A tryptophan stands partway along one helix of the target, a winged helix-turn-helix domain-containing protein from Planctomycetia, with small residues and valines before it and more polar side chains after it.

The target sequence, which may represent a single domain, was: MSAEIESHQVESIGVVAGVVWQYLSEHEPVTLSKLSREIEAPRDLVMQAVGWLGREGKIEFHQGSRSKLISLVKE

The starting binder, a nanobody of 122 residues, was: QVQLQESGGGLVQAGGSLRLSCAVSGSTSDIFSLDWYRQAPGKQRELVASLTSFGGPTYADSVKGRFTITRDNAKNTVYLQMNSLKPEDTAVYYCHAFRLERGSRLRLSNYWGQGTQVTVSS

Co-folded model of the target and the binder:
Amino acid sequence: MSAEIESHQVESIGVVAGVVWQYLSEHEPVTLSKLSREIEAPRDLVMQAVGWLGREGKIEFHQGSRSKLISLVKE
Amino acid sequence: QVQLQESGGGLVQAGGSLRLSCAVSGSTSDIFSLDWYRQAPGKQRELVASLTSFGGPTYADSVKGRFTITRDNAKNTVYLQMNSLKPEDTAVYYCHAFRLERGSRLRLSNYWGQGTQVTVSS
Repeated sequence: MSAEIESHQVESIGVVAGVVWQYLSEHEPVTLSKLSREIEAPRDLVMQAVGWLGREGKIEFHQGSRSKLISLVKE
Repeated sequence: QVQLQESGGGLVQAGGSLRLSCAVSGSTSDIFSLDWYRQAPGKQRELVASLTSFGGPTYADSVKGRFTITRDNAKNTVYLQMNSLKPEDTAVYYCHAFRLERGSRLRLSNYWGQGTQVTVSS
């Protein structure tokens, strides 16, 4: 794997993390499945972006009636 | 559609300063980030400074402490203040924006300016 391809993937994760962040700032808590459907990016990148935001302490998880939900950590 | 117009490039002696400007026009709502890139001869384009909607400014290691990105919302203009310039800063500098596109799904699109030449003589 060339360094250029790997660097491009990391930039894509960061970009998609920004999109995920923006989506979550505008919506009620959502499932990961719905989040992935609402963002025009590969599901793997969306999941990696959620992980990135989680590592930065920006995501919280909730137990919904049928599935887990995610949202931004409130102030 | 976003239009980006750079200005302020030129020839400067090593140790000098320049301020680049990028006028942003068009559909400027939902601008997600405003950024400066540069491309030196024979090299790949590289990110120099970035200003996103959810974070403070970030900088490439090679320019930290010397360059400052700022935005004037009233003028829809982003600036790159470049101090303590070195010959290795010689490049074409590009203004870049990510805009959040709201269709059936959410995505980002790229917008680029035409570039402005910065030449730092030793």

All structures and outcomes were computed, so every statement about binding is a prediction from a modelled interface. Residues are numbered sequentially along each chain rather than by an antibody scheme, and CDR1 to CDR3 denote the nanobody's binding loops. Each candidate was compared with the parent sequence, the best design up to that point. The first parent, the starting nanobody, could not be placed reliably on the target.

The first candidate changed arginine 102 to histidine in CDR3, a predicted downgrade to binding. A long, positive side chain became a shorter, mostly neutral ring, but neither version had a dependable pose from which to explain the result.

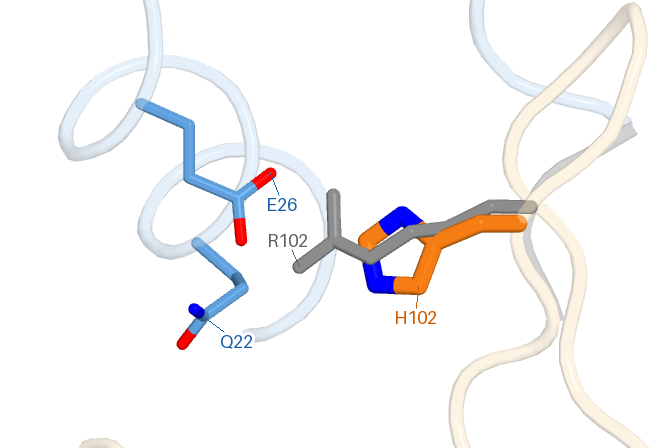
Arginine 102 to histidine beside target Gln22 and Glu26, with the old side chain in gray, the new one in orange and the target's residues in blue. Dashes in these pictures mark polar contacts in a single prediction; some don't hold up in repeat predictions, and the text doesn't count them.

A candidate with arginine 105 changed to tyrosine, also in CDR3, probably bound less strongly, according to the model. Trading the charge for an aromatic ring left the nanobody's position unresolved.

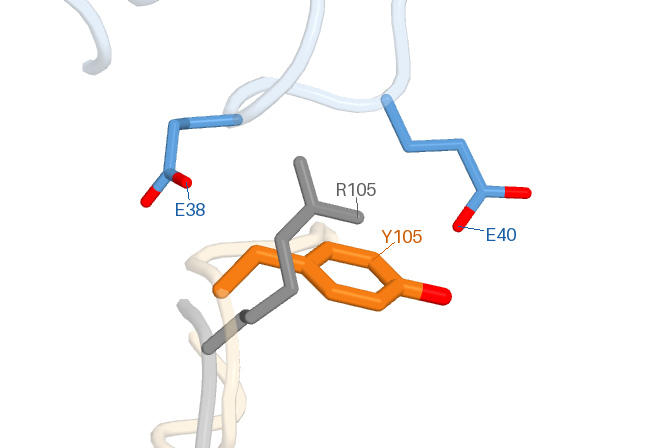
Arginine 105 to tyrosine near target Glu38 and Glu40, with the old binder laid onto the new pose.

With arginine 102 changed to tyrosine and arginine 107 to histidine, the complex was predicted to be less tight than that of the parent sequence. CDR3 gave up two positive charges, and there were again no trustworthy contacts to interpret.

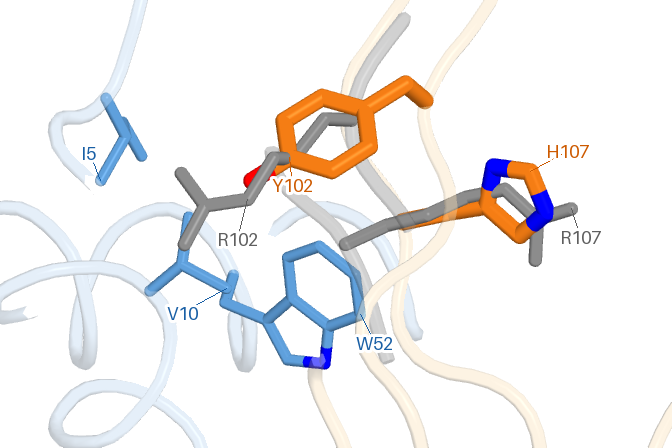
Arginine 102 to tyrosine and arginine 107 to histidine, with target Ile5, Val10 and Trp52 and the old binder laid onto the new pose.

For serine 53 to isoleucine and phenylalanine 54 to leucine in CDR2, with leucine 106 to threonine in CDR3, the forecast was worse binding. The pose stayed uncertain and the cause unknown, and the starting sequence remained the parent.

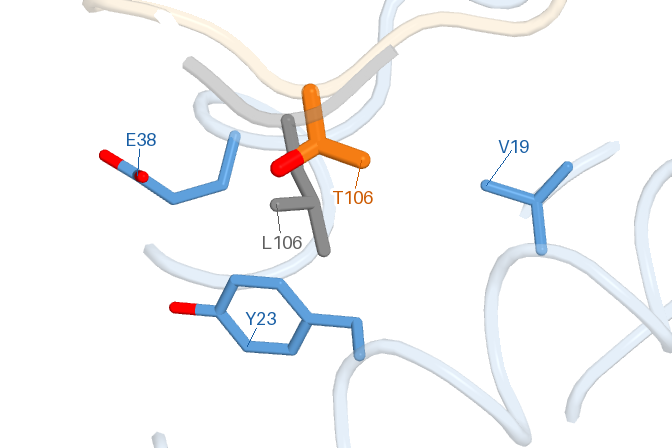
Leucine 106 to threonine, shown with target Val19, Tyr23 and Glu38.

Phenylalanine 54 to methionine, together with asparagine 110 to alanine in CDR3, amounted to a predicted upgrade. A credible pose emerged, with Met54 resting against the target's helical Trp21 and the loop residue Lys58, while Ala110 made no lasting contact. Flexible, nonpolar methionine may have fitted beside the tryptophan more readily than a rigid ring, although an indirect contribution from Ala110 could not be excluded. Both changes were carried forward.

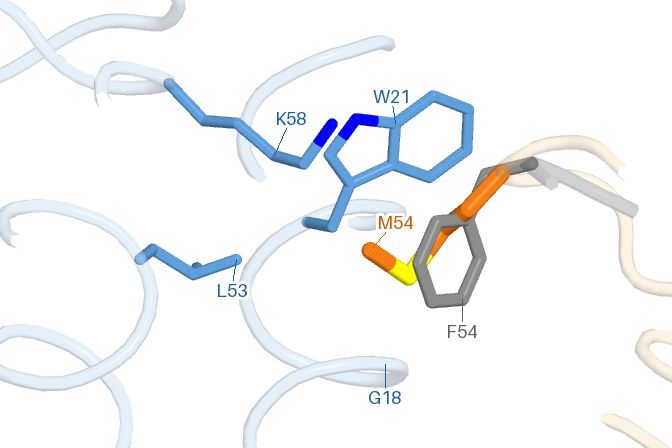
Phenylalanine 54 to methionine among target Gly18, Trp21, Leu53 and Lys58.

The candidate combining serine 33 to valine in CDR1 with leucine 106 to tyrosine and arginine 107 to glycine was expected to bind more strongly. The pose shifted, and Val33 made a hydrophobic contact with target Val15, where the serine had made none consistently. Leu106 had lain against target Val19 and Tyr23; Tyr106 lay against Tyr23 and His27, added a hydrogen bond to Glu26, and kept the backbone pairing with Glu38 and Glu40.

Glycine gave up the salt bridge from Arg107 to target Glu40. Elsewhere, binder Phe32 reached target Val19, while binder Arg105 lost its hydrogen bond to the Ser36 backbone and its packing with Ile39. The gains apparently outweighed the losses, and all three changes entered the parent sequence, with none individually credited.

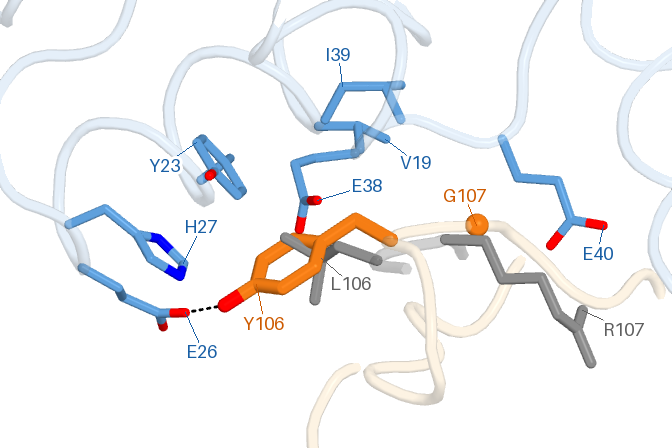
Leucine 106 to tyrosine and arginine 107 to glycine, with target Tyr23, Glu26, His27, Glu38 and Glu40.

With phenylalanine 98 changed to asparagine and arginine 105 to tyrosine, both in CDR3, the modelled complex was less tight. Asn98 lost the phenylalanine's contact with target Val15. Arg105 had hydrogen-bonded to the backbone of target Arg37 and Ile39, where a helix ends, and lain along Glu38 and Glu40; tyrosine merely leaned on Arg37 and Glu38. Losing a positive hydrogen-bond donor at this acidic spot was a plausible cost, even though binder Tyr106 gained contact with target Val19 and Ile39.

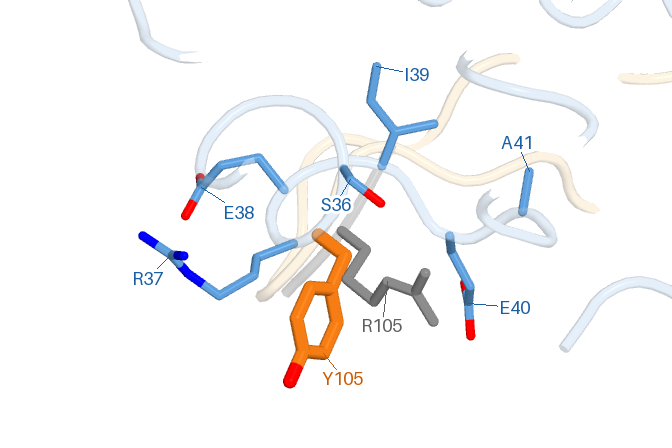
Arginine 105 to tyrosine beside target residues Ser36 to Ala41.

For methionine 54 to arginine with tyrosine 106 to isoleucine, the prediction was much worse binding. No reliable pose remained. Met54 had occupied a largely nonpolar patch formed by target Gly18, Trp21, Leu53 and Lys58, where a positive charge would probably be unwelcome, and isoleucine lacked the tyrosine's ring and hydroxyl. Either change could have been responsible.

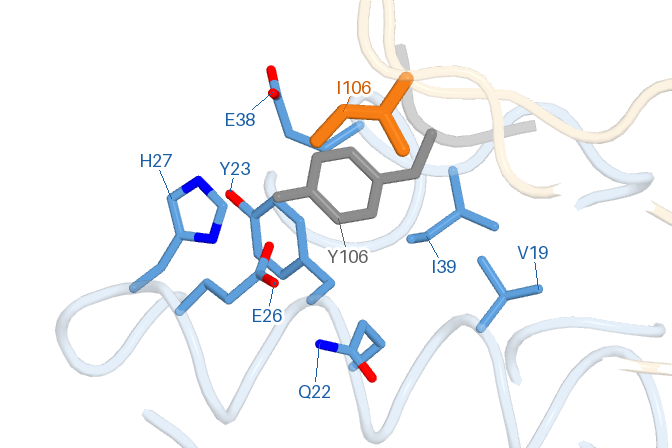
Tyrosine 106 to isoleucine near target Tyr23, Glu26 and His27, with the variant laid onto the earlier design's pose.

Arginine 105 to asparagine with alanine 110 to histidine represented a large predicted downgrade. The nanobody again lost its defined position. Asparagine is uncharged and was perhaps too short to reach the target backbone as arginine had, although the bulkier His110 might also have disturbed CDR3.

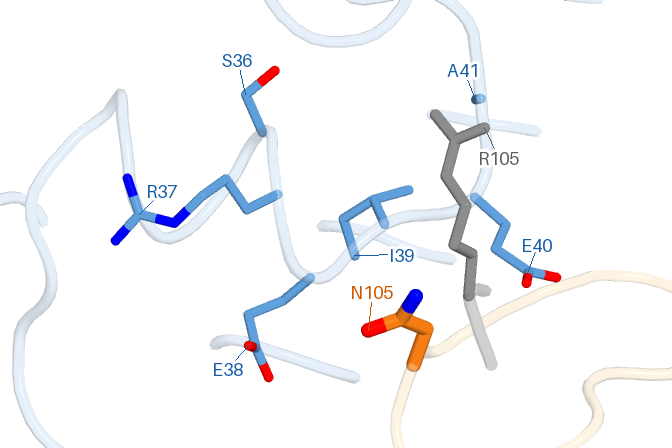
Arginine 105 to asparagine, shown with target Arg37, Glu38, Ile39 and Glu40.

The candidate changing phenylalanine 98 to leucine was predicted to bind more strongly. The contacts did not explain this: Leu98 had no persistent hold on target Val15, and binder Met54 lost its packing with target Trp21 and Lys58. The result did suggest that losing the Val15 contact had not, in itself, been the trouble with the earlier Asn98 candidate. Leu98 was retained.

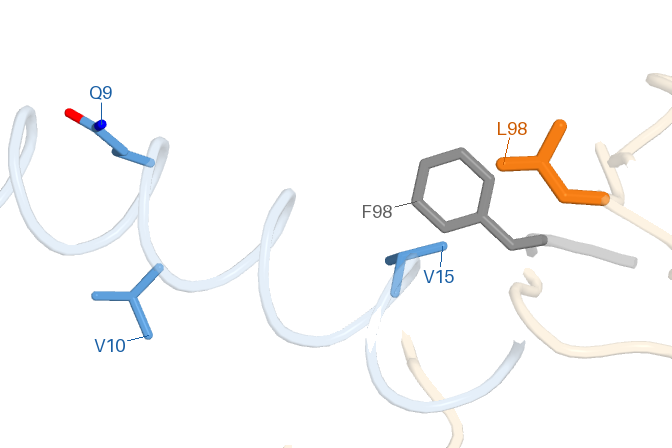
Phenylalanine 98 to leucine near target Gln9, Val10 and Val15.

With phenylalanine 32 changed to leucine in CDR1, the computed complex was tighter than its parent's. The ring had spread across target Gly18, Val19 and Gln22, whereas leucine touched only Val19. A smaller hydrophobic side chain may have sat more comfortably against the helix, though the contacts alone showed no gain. This candidate became the parent sequence.

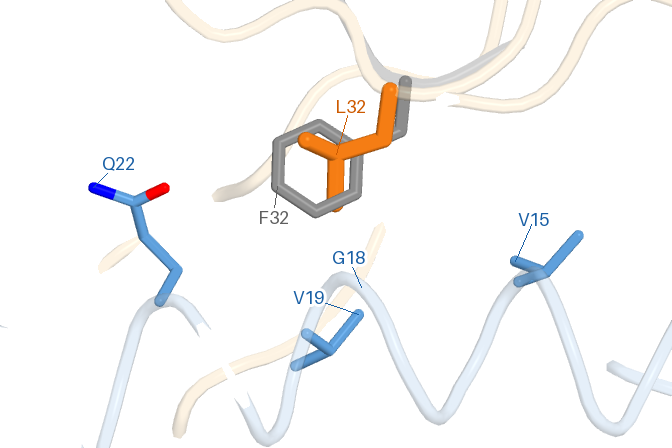
Phenylalanine 32 to leucine facing target Val15, Gly18, Val19 and Gln22.

For serine 109 to glutamate in CDR3, the forecast was essentially no change in binding. Serine had hydrogen-bonded to the backbone of target Met1, and glutamate found no regular partner. A bond to a chain terminus, which is often mobile, may have been worth little. Ser109 was kept.

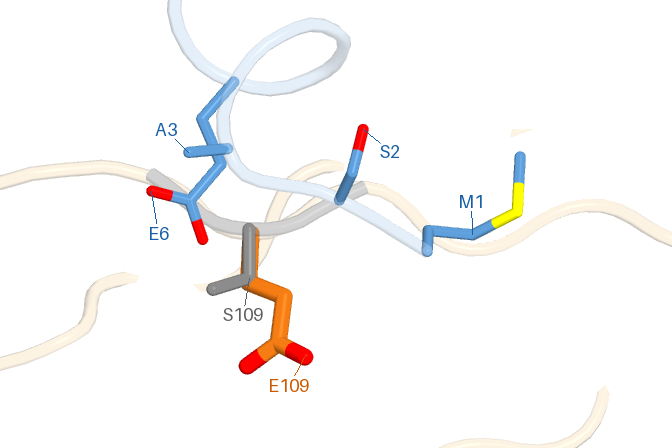
Serine 109 to glutamate near target Met1, Ser2, Ala3 and Glu6.

Serine 109 to threonine was a neutral change for predicted binding. Threonine preserved a hydroxyl but also lost the bond to target Met1, supporting the inference that this contact was dispensable. The parent sequence stayed as it was.

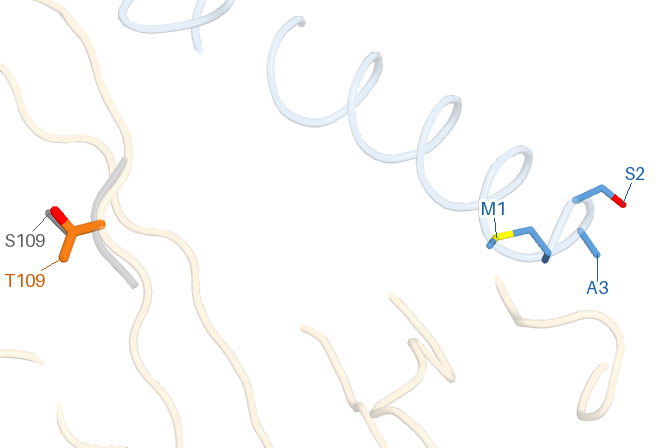
Serine 109 to threonine beside target Met1, Ser2 and Ala3.

A candidate changing arginine 102 to methionine, serine 104 to aspartate and tyrosine 106 to glutamine, all in CDR3, was expected to bind far less strongly. It could not be positioned with confidence. Methionine could not reproduce the salt bridge from Arg102 to target Glu26, aspartate put a negative charge where serine had grazed Glu38, and glutamine removed the ring lying on Val19, Tyr23 and His27. Their separate costs were unknown.

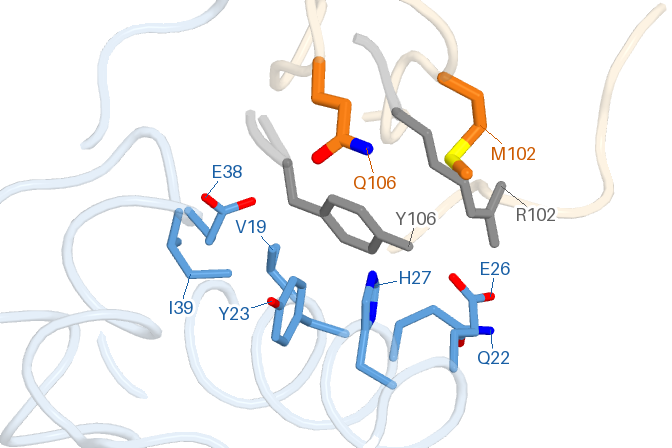
Tyrosine 106 to glutamine and arginine 102 to methionine near target Tyr23, Glu26 and His27, with the variant laid onto the earlier design's pose.

With leucine 100 changed to isoleucine and arginine 105 to serine, both in CDR3, the modelled complex was much less tight. Ile100 kept the leucine's contacts with target Val19 and Gln22. Ser105 hydrogen-bonded to target Glu40 but no longer to the Arg37 and Ile39 backbone, which may have loosened the loop. The pose shifted: binder Leu32 moved from target Val19 to Val15 and Gly18, Tyr106 gained target Ile39, and Leu108 left target Ile5.

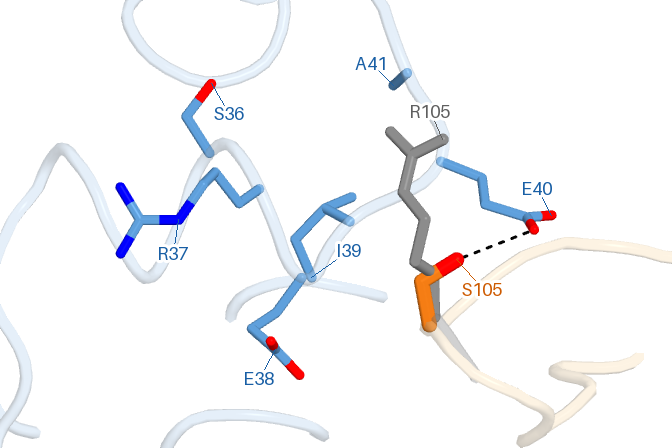
Arginine 105 to serine alongside target Arg37, Glu38, Ile39 and Glu40.

For tyrosine 106 to arginine, the prediction was much worse binding. This change alone abolished the reliable pose. Arginine might in principle have paired with target Glu26, but it was evidently a poor substitute for a ring that covered Val19, Tyr23 and His27. Since leucine had earlier supported a pose, the position seemed to need an uncharged side chain of suitable shape.

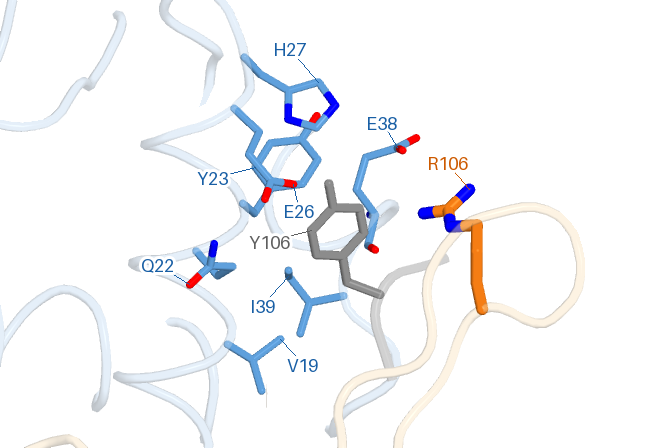
Tyrosine 106 to arginine near target Val19, Tyr23, Glu26 and His27, with the variant laid onto the earlier design's pose.

Leucine 98 to tryptophan, arginine 102 to valine and serine 104 to leucine together made a large predicted downgrade. Leu98 had by then been brushing target Ala3 and Val15, yet the larger tryptophan made no sustained contact. Val102 forfeited the salt bridge to target Glu26, a likely contributor, while Leu104 only skimmed Glu38, as serine had. In the altered pose, binder Leu108 exchanged target Ile5 for Val15, and Tyr106 reached target Ile39.

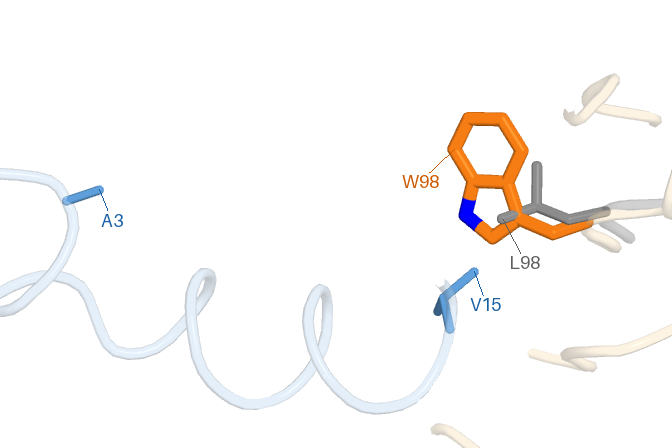
Leucine 98 to tryptophan, shown with target Ala3 and Val15.

The candidate changing leucine 32 to phenylalanine, leucine 100 to phenylalanine and arginine 105 to glutamate was expected to bind far less strongly. No credible pose survived. Both leucines had rested on target Val19, where two rings may have been crowded, and Glu105 would have faced the like charges of target Glu38 and Glu40.

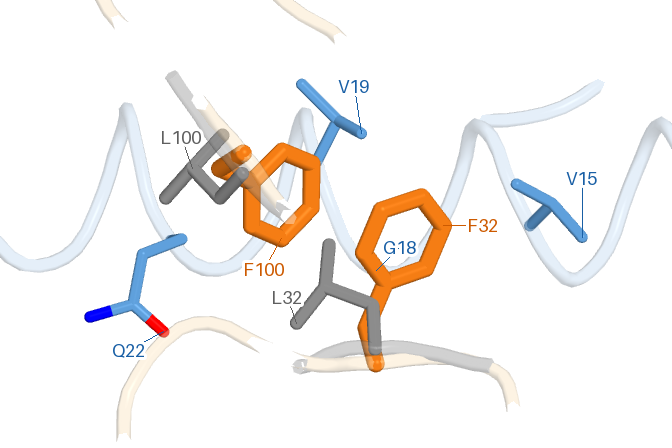
Leucine 100 to phenylalanine and leucine 32 to phenylalanine near target Val19 and Gln22, with the variant laid onto the earlier design's pose.

The best design overall was therefore the candidate that introduced Leu32, which also carried Val33, Met54, Leu98, Tyr106, Gly107 and Ala110. It had a confidently modelled interface and was predicted to bind far better than the starting nanobody.

Its sequence was: QVQLQESGGGLVQAGGSLRLSCAVSGSTSDILVLDWYRQAPGKQRELVASLTSMGGPTYADSVKGRFTITRDNAKNTVYLQMNSLKPEDTAVYYCHALRLERGSRYGLSAYWGQGTQVTVSS

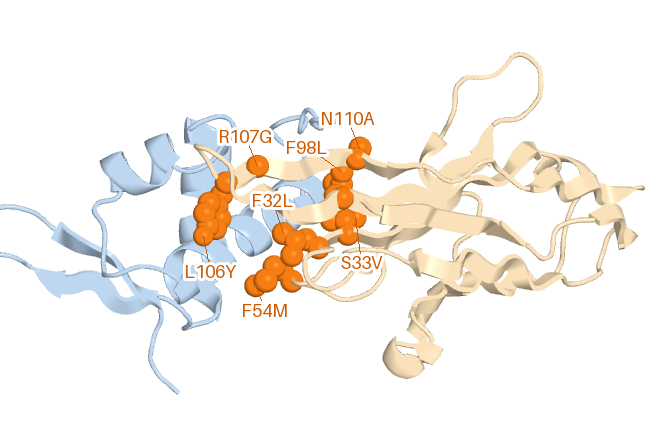
The whole final complex, with the target in pale blue, the binder in pale orange and the side chains that differ from the start as orange spheres.

Taken together, the predictions favored moderately sized hydrophobic side chains along the target's tryptophan-bearing helix: binder Val33 on Val15, Leu32 on Val19, Leu100 on Val19 and Gln22, and Met54, in the final model, on Ala17, Gly18 and Trp21. Binder Leu108 added packing with target Ile5 and Val19 and backbone pairing with Ala3. At binder position 106 they favored tyrosine, which covered target Val19, Tyr23 and His27 and hydrogen-bonded to Glu26 while its backbone paired with Glu38 and Glu40.

The target's acidic edge appeared to suit arginines, with binder Arg102 bridging to Glu26 and Arg105 reaching the backbone of Arg37 and Ile39, although the evidence from defined poses came only from combined changes. Position 109 tolerated both replacements tried. The predictions argued against arginine at 106, preferred leucine to phenylalanine at 32 and 98, and, less conclusively, disfavored a charge at 54 or acidic residues facing target Glu38 and Glu40.